User: How does a binder grip a site that combines an exposed strand, whose backbone needs hydrogen-bond partners, with aromatic side chains and a greasy helical surface? The target is a winged helix-turn-helix DNA-binding protein from Actinomycetota, and the design is a 91-residue minibinder.

Target: MRWTFLTHHAHVMLLLDKNPDSKIEELALDLGVTSRYTVSILNDLTEGGYLRKEKIGRRNHYLINREAELRHETSRHRSIGDLIDSLGSIGV

Starting binder: SPPSLQELFQMFVEAAQARDRREMRRLKEELARRIAEEEGVSFREIHNSLSQIFDTLAEYGPRIDAVFVEFEADENGLTHEMTIFEKPPHQ

This is the structural model for those sequences.
Amino acid sequence: MRWTFLTHHAHVMLLLDKNPDSKIEELALDLGVTSRYTVSILNDLTEGGYLRKEKIGRRNHYLINREAELRHETSRHRSIGDLIDSLGSIGV
Amino acid sequence: SPPSLQELFQMFVEAAQARDRREMRRLKEELARRIAEEEGVSFREIHNSLSQIFDTLAEYGPRIDAVFVEFEADENGLTHEMTIFEKPPHQ
Repeated sequence: MRWTFLTHHAHVMLLLDKNPDSKIEELALDLGVTSRYTVSILNDLTEGGYLRKEKIGRRNHYLINREAELRHETSRHRSIGDLIDSLGSIGV
Repeated sequence: SPPSLQELFQMFVEAAQARDRREMRRLKEELARRIAEEEGVSFREIHNSLSQIFDTLAEYGPRIDAVFVEFEADENGLTHEMTIFEKPPHQ
């Protein structure tokens, strides 16, 4: 038996890895929060180096830095990509 | 209606970010009780896991950006693994 807990910031990382084309309104709906709060999450993750924003055509593309190393001893995973792959689907 | 386990966890991390140890203790106890009841795991084991998580979250406090916690329960017992994503170190 296995289950997960994640903060809103963690949840956004999983949603964006699954669909980098997600719109802010879609992320907010999935999280059950405001669009303004969702923007603050995206800014936090970008400032942390976990996310980068790219413009592809007319749309923003939010890319998780999957190759970024996990700098803390709290996880057995070597990279963000490894962690995300091990978690699979988002739990709620 | 009562908050979901995920909502309780979010509140627990928010309390850590606010350095509110009284609220952290309250939420830890509620999480332990609810998880033991709803997931059918030993209260003692989940309470012990949450106490370890509490100590780590309290250490990081306002530096917490994102948190993932994975639990696994089998015939050998309950284990957990936590990943904390920090805000930039110069803040």

Model: The binder pairs its first strand with the target's strand, sets its sheet against the target's helices, and covers target Trp3 and Phe5 with helices of its own. Every structure and outcome here is computed, and none is measured.

User: The first trial is Gln6Phe, in the binder's first helix. The glutamine hydrogen-bonds to the backbone of target Thr4 and Leu6 and rests on Phe5. What happens?

Model: Predicted binding is about the same, so the starting design remains the baseline, the best so far. The ring lies against target Leu6 and His8, perhaps making up for the lost hydrogen bonds.

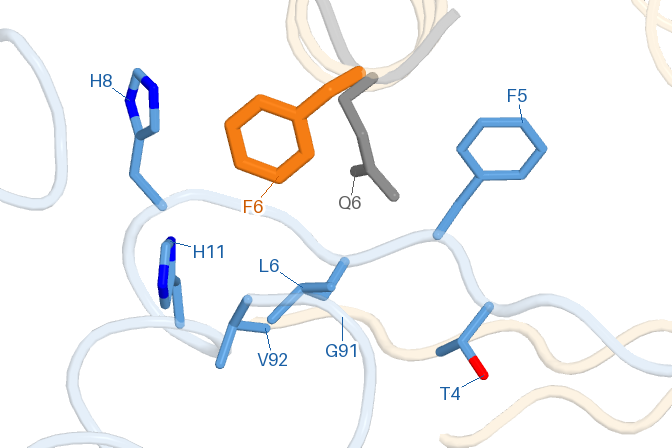
Gln6Phe, with the old side chain gray, the new one orange, and target residues including Thr4, Phe5, Leu6 and His8 blue. In every panel, a dashed line is a polar contact in that particular model; a bond that most other predictions lack is treated as absent in the text.

User: What about Phe85Ile, in the second strand? The ring touches target Met13, Tyr50, Leu70, Ile80 and Leu83.

Model: This change is predicted to boost binding and joins the baseline. Isoleucine keeps only target Tyr50, and binder Met82 and Thr83 lose hydrogen bonds. Those losses don't explain a gain, though the ring may have been crowded.

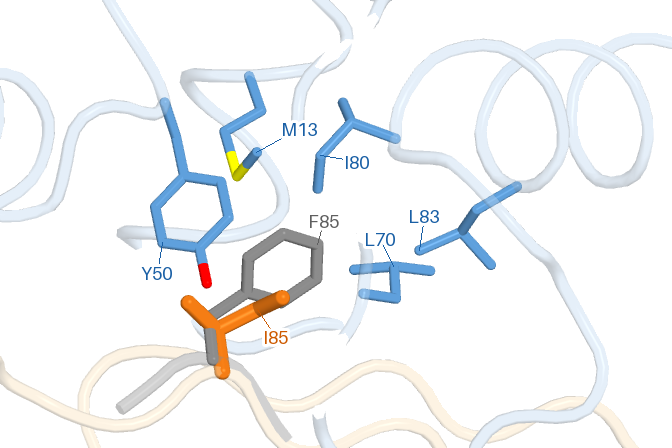
Phe85Ile with target Met13, Tyr50, Leu70, Ile80 and Leu83.

User: In the first strand, binder Glu72 lies against target Arg2. How does Glu72Gly fare?

Model: It leaves predicted binding essentially unchanged and is not kept. Glycine only grazes target Met1 and Arg2, and binder Ala73 loses its backbone bond to Met1, suggesting that this end of the pairing contributes little.

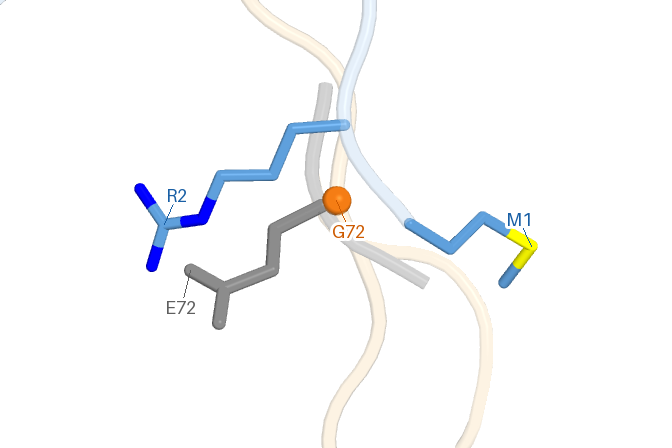
Glu72Gly with target Met1 and Arg2.

User: On the same strand, binder Phe68 sits among target Leu6, Ala10, Met13, Leu83 and Leu87. What does Phe68Met do?

Model: It is predicted to diminish binding greatly, so phenylalanine stays. Methionine reaches the same target residues except Met13, but a flexible chain probably fills this hydrophobic pocket less fully than a flat, rigid ring.

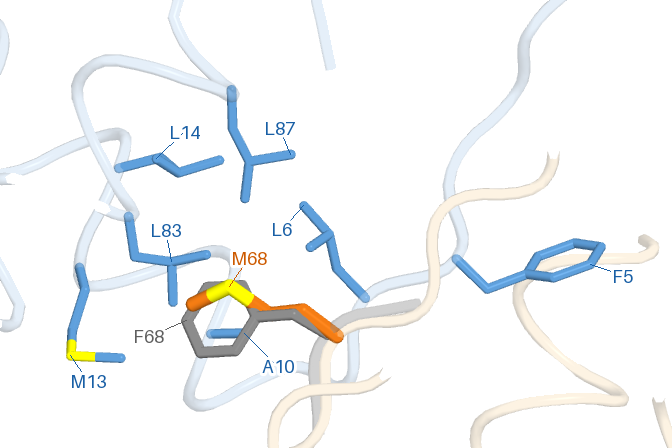
Phe68Met with target Leu6, Ala10, Met13, Leu83 and Leu87.

User: And Val13Gln, in the first helix, where valine touches target Thr7?

Model: Glutamine is predicted to diminish binding and is dropped. It still meets target Thr7, but binder Gln6 and Gln10 rearrange their hydrogen bonds to the target backbone. A longer, polar side chain may disturb how the helix sits.

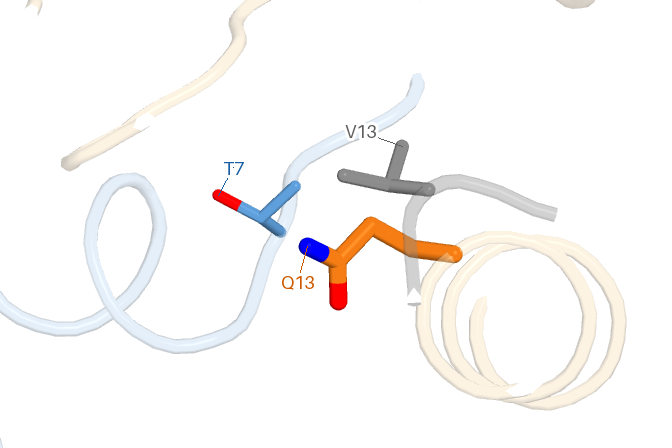
Val13Gln beside target Thr7.

User: How about Phe68Leu, replacing the ring amid target Leu6, Ala10, Met13, Leu83 and Leu87?

Model: That is predicted to diminish binding sharply, and the baseline stands. Leucine touches target Thr4, Leu6 and Leu87 but misses Ala10, Met13 and Leu83. Hydrophobicity apparently cannot stand in for shape and reach.

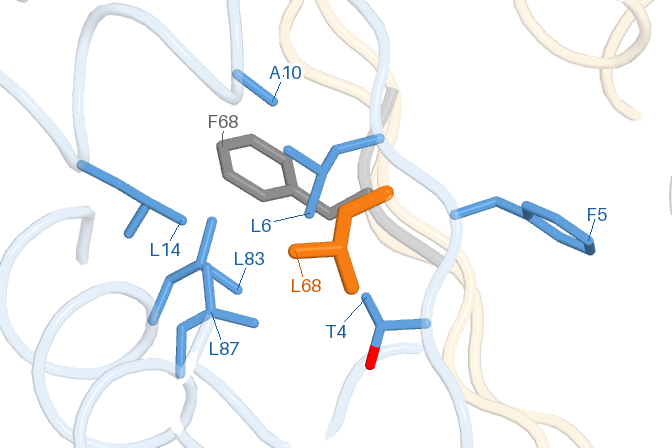
Phe68Leu with target Thr4, Leu6, Ala10, Leu83 and Leu87.

User: Binder Ile85 rests on target Tyr50. What comes of Ile85Tyr?

Model: Tyrosine is predicted to diminish binding greatly, so isoleucine stays. The ring reaches target Met13, Tyr50, Leu70, Ile80 and Leu83, as phenylalanine does, while binder Phe68 loses target Leu6 and binder Glu81 loses its salt bridge to target Arg76. Both aromatics rank below isoleucine despite touching more, which suggests that bulk here strains the surrounding interface. Burying a hydroxyl could add to the cost.

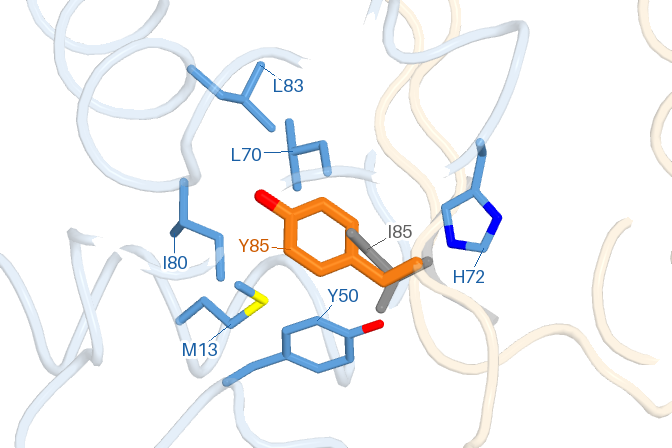
Ile85Tyr with target Met13, Tyr50, Leu70, Ile80 and Leu83.

User: Nearby, binder Thr83 contacts target Ser75 and Leu83. What about Thr83Arg?

Model: The change is predicted to diminish binding and is set aside. Arginine keeps both contacts and hydrogen-bonds to target Ser75, so the contacts offer no explanation. Threonine, branched next to the backbone, may simply suit a strand better.

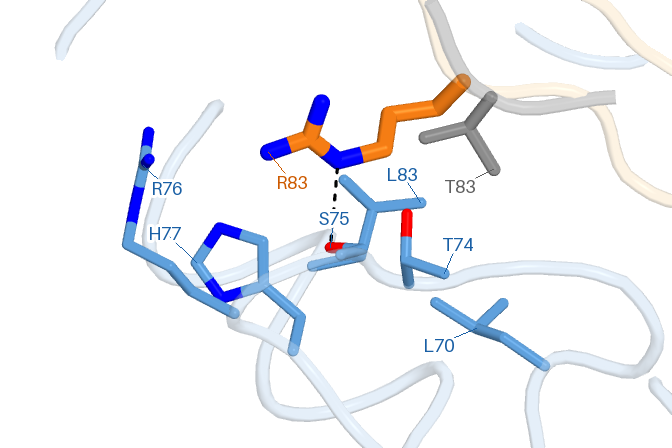
Thr83Arg with target Leu70, Ser75, Arg76 and Leu83.

User: Phe68Tyr adds a hydroxyl to the ring that meets target Leu6, Ala10, Met13, Leu83 and Leu87. What follows?

Model: It is predicted to diminish binding by a wide margin, leaving the baseline as it is. Tyrosine retains target Ala10, Leu83 and Leu87 but loses Leu6 and Met13. The nonpolar pocket probably offers the hydroxyl neither room nor a partner.

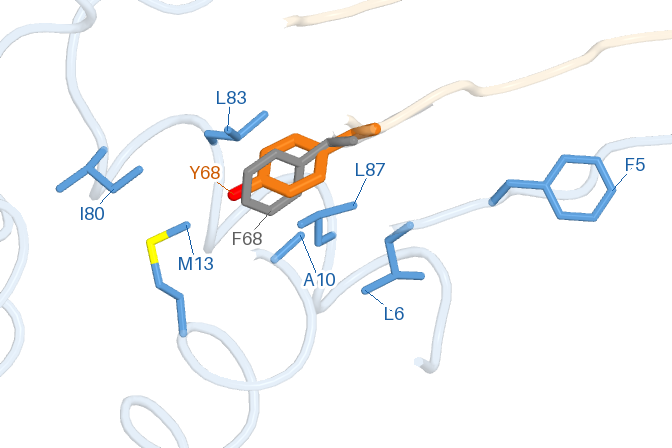
Phe68Tyr with target Leu6, Ala10, Met13, Leu83 and Leu87.

User: In the third helix, binder Tyr60 just brushes target His72 and Thr74. How does Tyr60Arg compare?

Model: Predicted binding holds level, and tyrosine stays. Arginine lies against target His72 and hydrogen-bonds to it, while binder Phe68 slips off target Met13. The new bond may gain little because water competes for the same groups.

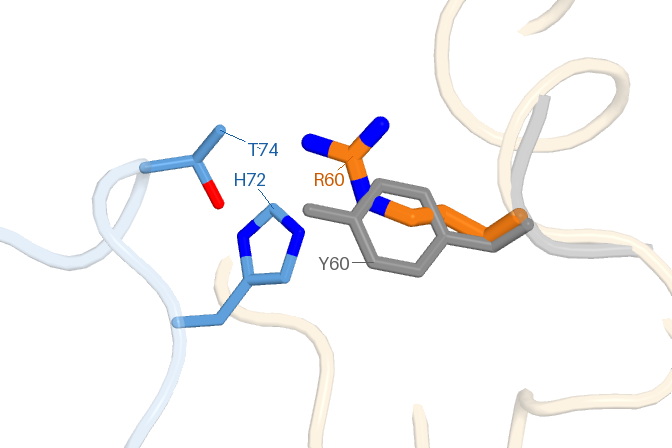
Tyr60Arg with target His72 and Thr74.

User: Binder Ala73 pairs its backbone with target Met1 and touches Trp3. What does Ala73Glu do?

Model: It makes no appreciable difference to predicted binding and is not adopted. The backbone bond survives, and the packing shifts from target Trp3 to Met1. A residue working through its backbone can plausibly accept different side chains.

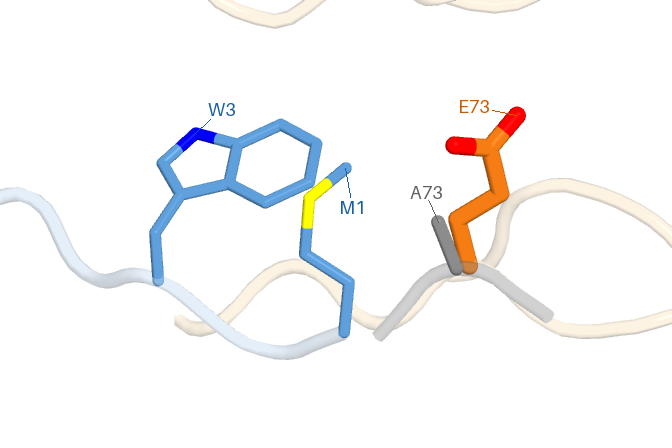
Ala73Glu with target Met1 and Trp3.

User: What about Val13Arg, at the valine against target Thr7?

Model: Arginine is predicted to diminish binding strongly, so valine remains. Contact with target Thr7 persists, binder Phe9 also reaches it, and binder Asp65 meets target His9. These additions don't explain the drop, but the glutamine and arginine results together suggest a spot suited to something compact and nonpolar.

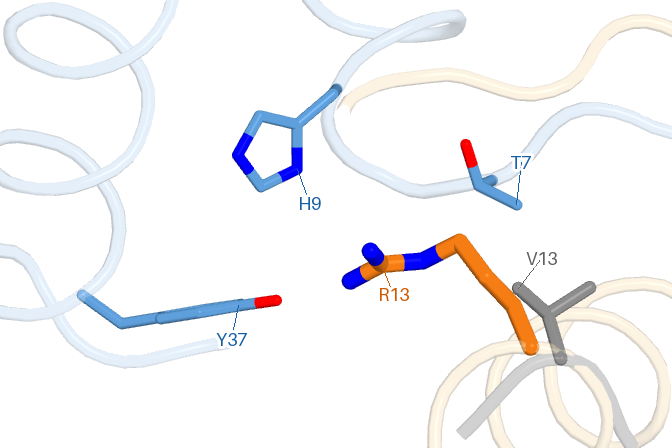
Val13Arg with target Thr7, His9 and Tyr37.

User: And Glu72Phe, where the glutamate lies along target Arg2?

Model: Binding is predicted to stay much the same, and the baseline holds. The ring also rests on target Arg2, while binder Phe68 loses target Met13. With glycine and phenylalanine both tolerated, a negative charge at binder position 72 seems dispensable.

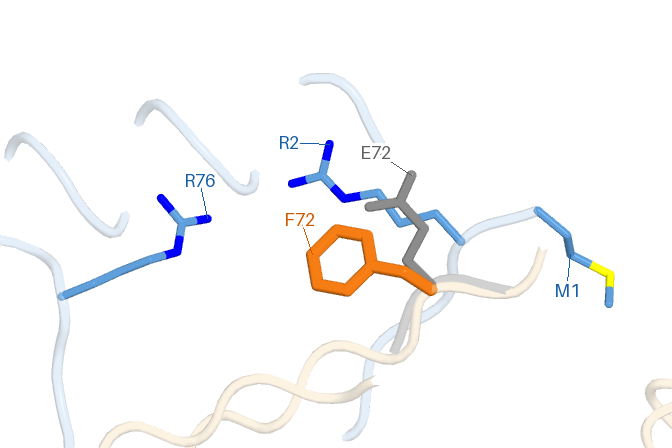
Glu72Phe with target Met1, Arg2 and Arg76.

User: Gln6Leu replaces the glutamine that touches target Phe5 and bonds to the backbone of Thr4 and Leu6. What is the result?

Model: Predicted binding is comparable, so glutamine is retained. Leucine touches only target Phe5. Neither it nor phenylalanine can make those side-chain hydrogen bonds, so the bonds probably add little overall.

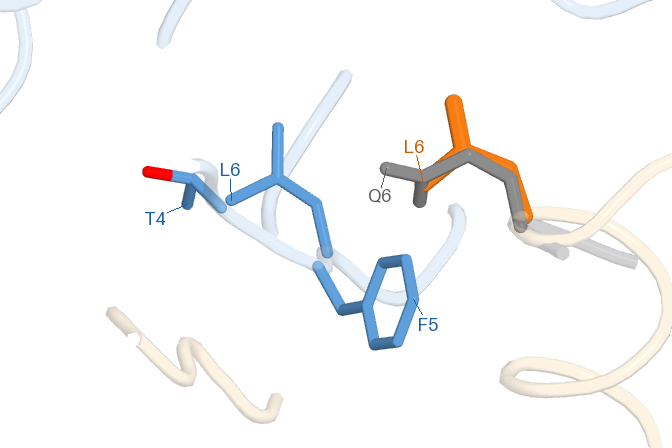
Gln6Leu with target Thr4, Phe5 and Leu6.

User: In the second helix, binder Ile35 covers target Trp3 and Phe5. How does Ile35Thr do?

Model: Threonine is predicted to boost binding and enters the baseline alongside Phe85Ile. It keeps target Trp3, while binder Leu31 takes up contact with Phe5. Binder Phe9 also reaches target Thr7, and binder Glu70 hydrogen-bonds to target His77. The smaller side chain may let the binder settle more closely.

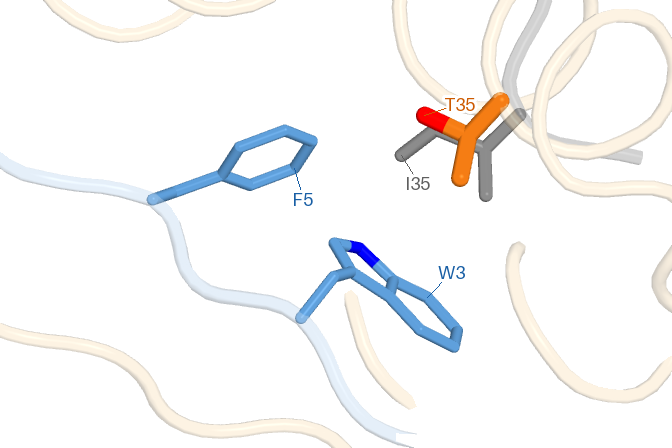
Ile35Thr with target Trp3 and Phe5.

User: Binder Leu5, early in the first helix, touches target Phe5. What about Leu5Pro?

Model: This is predicted to boost binding and is carried forward. Proline still meets target Phe5, binder Thr35 now touches that ring too, and binder Phe68 reaches target Ile80. Proline disrupts the middle of a helix but often suits its first turn, so it may steady this end.

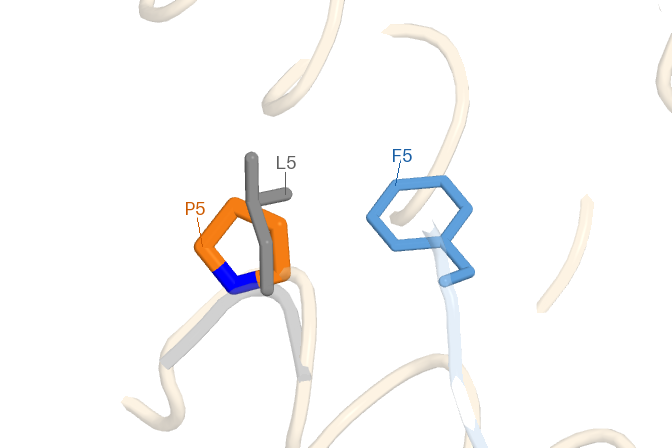
Leu5Pro beside target Phe5.

User: A turn along, binder Phe9 spans target Phe5, Leu6 and Thr7. What happens with Phe9Val?

Model: Valine is predicted to diminish binding and is not kept. It reaches only target Phe5, while binder Gln10 loses target Thr7 and binder Phe68 loses target Ile80. It is probably too short to cover this stretch of strand, and it is also a poorer helix former.

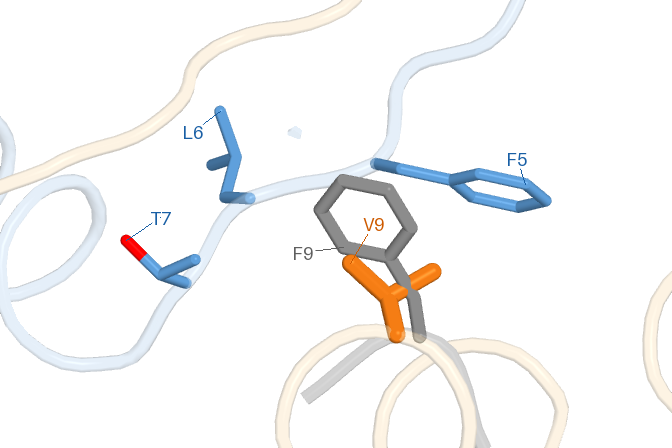
Phe9Val with target Phe5, Leu6 and Thr7.

User: Which design ranks highest overall?

Model: The one carrying Leu5Pro, Ile35Thr and Phe85Ile. Together these changes are predicted to boost binding greatly over the start, and the interface is modelled with confidence.

Its sequence: SPPSPQELFQMFVEAAQARDRREMRRLKEELARRTAEEEGVSFREIHNSLSQIFDTLAEYGPRIDAVFVEFEADENGLTHEMTIIEKPPHQ

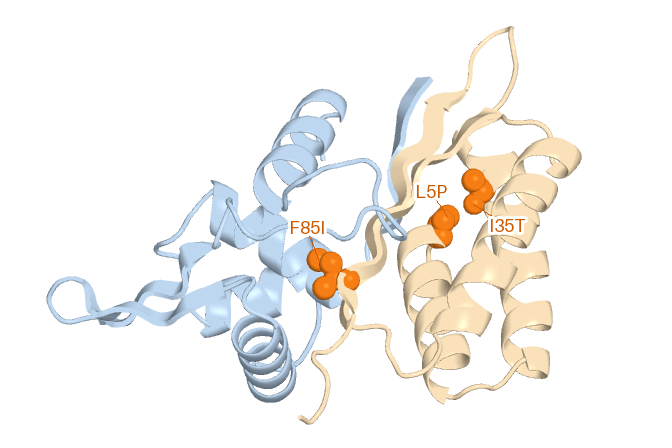
The whole final complex, with the target pale blue, the binder pale orange, and the side chains that differ from the start as orange spheres.

User: So what does this target want from a binder?

Model: The predictions favor a paired strand with closely fitted packing around it. Binder Val67, Val69, Phe71 and Ala73 make backbone hydrogen bonds with target Thr7, Phe5, Trp3 and Met1, respectively. Binder position 68 calls for phenylalanine in the pocket lined by target Leu6, Ala10, Met13, Ile80, Leu83 and Leu87, where methionine, leucine and tyrosine all fall far short. Overall fit seems to matter most, since the Met13 contact disappears in other trials at no evident cost.

On the binder's helices, the predictions favor a large ring at position 9, compact valine at 13 against target Thr7, and proline at 5 and threonine at 35 over the target's Trp3 and Phe5 patch. On its second strand, they favor the branched side chains of threonine at 83 and isoleucine at 85. Binder positions 6, 60, 72 and 73 tolerate the replacements tried, without gaining from them.

For predicted binding, the things to avoid in the binder are replacing Phe68, shrinking Phe9, long polar side chains at 13, arginine at 83, and aromatic rings at 85, even though those rings touch more of the target.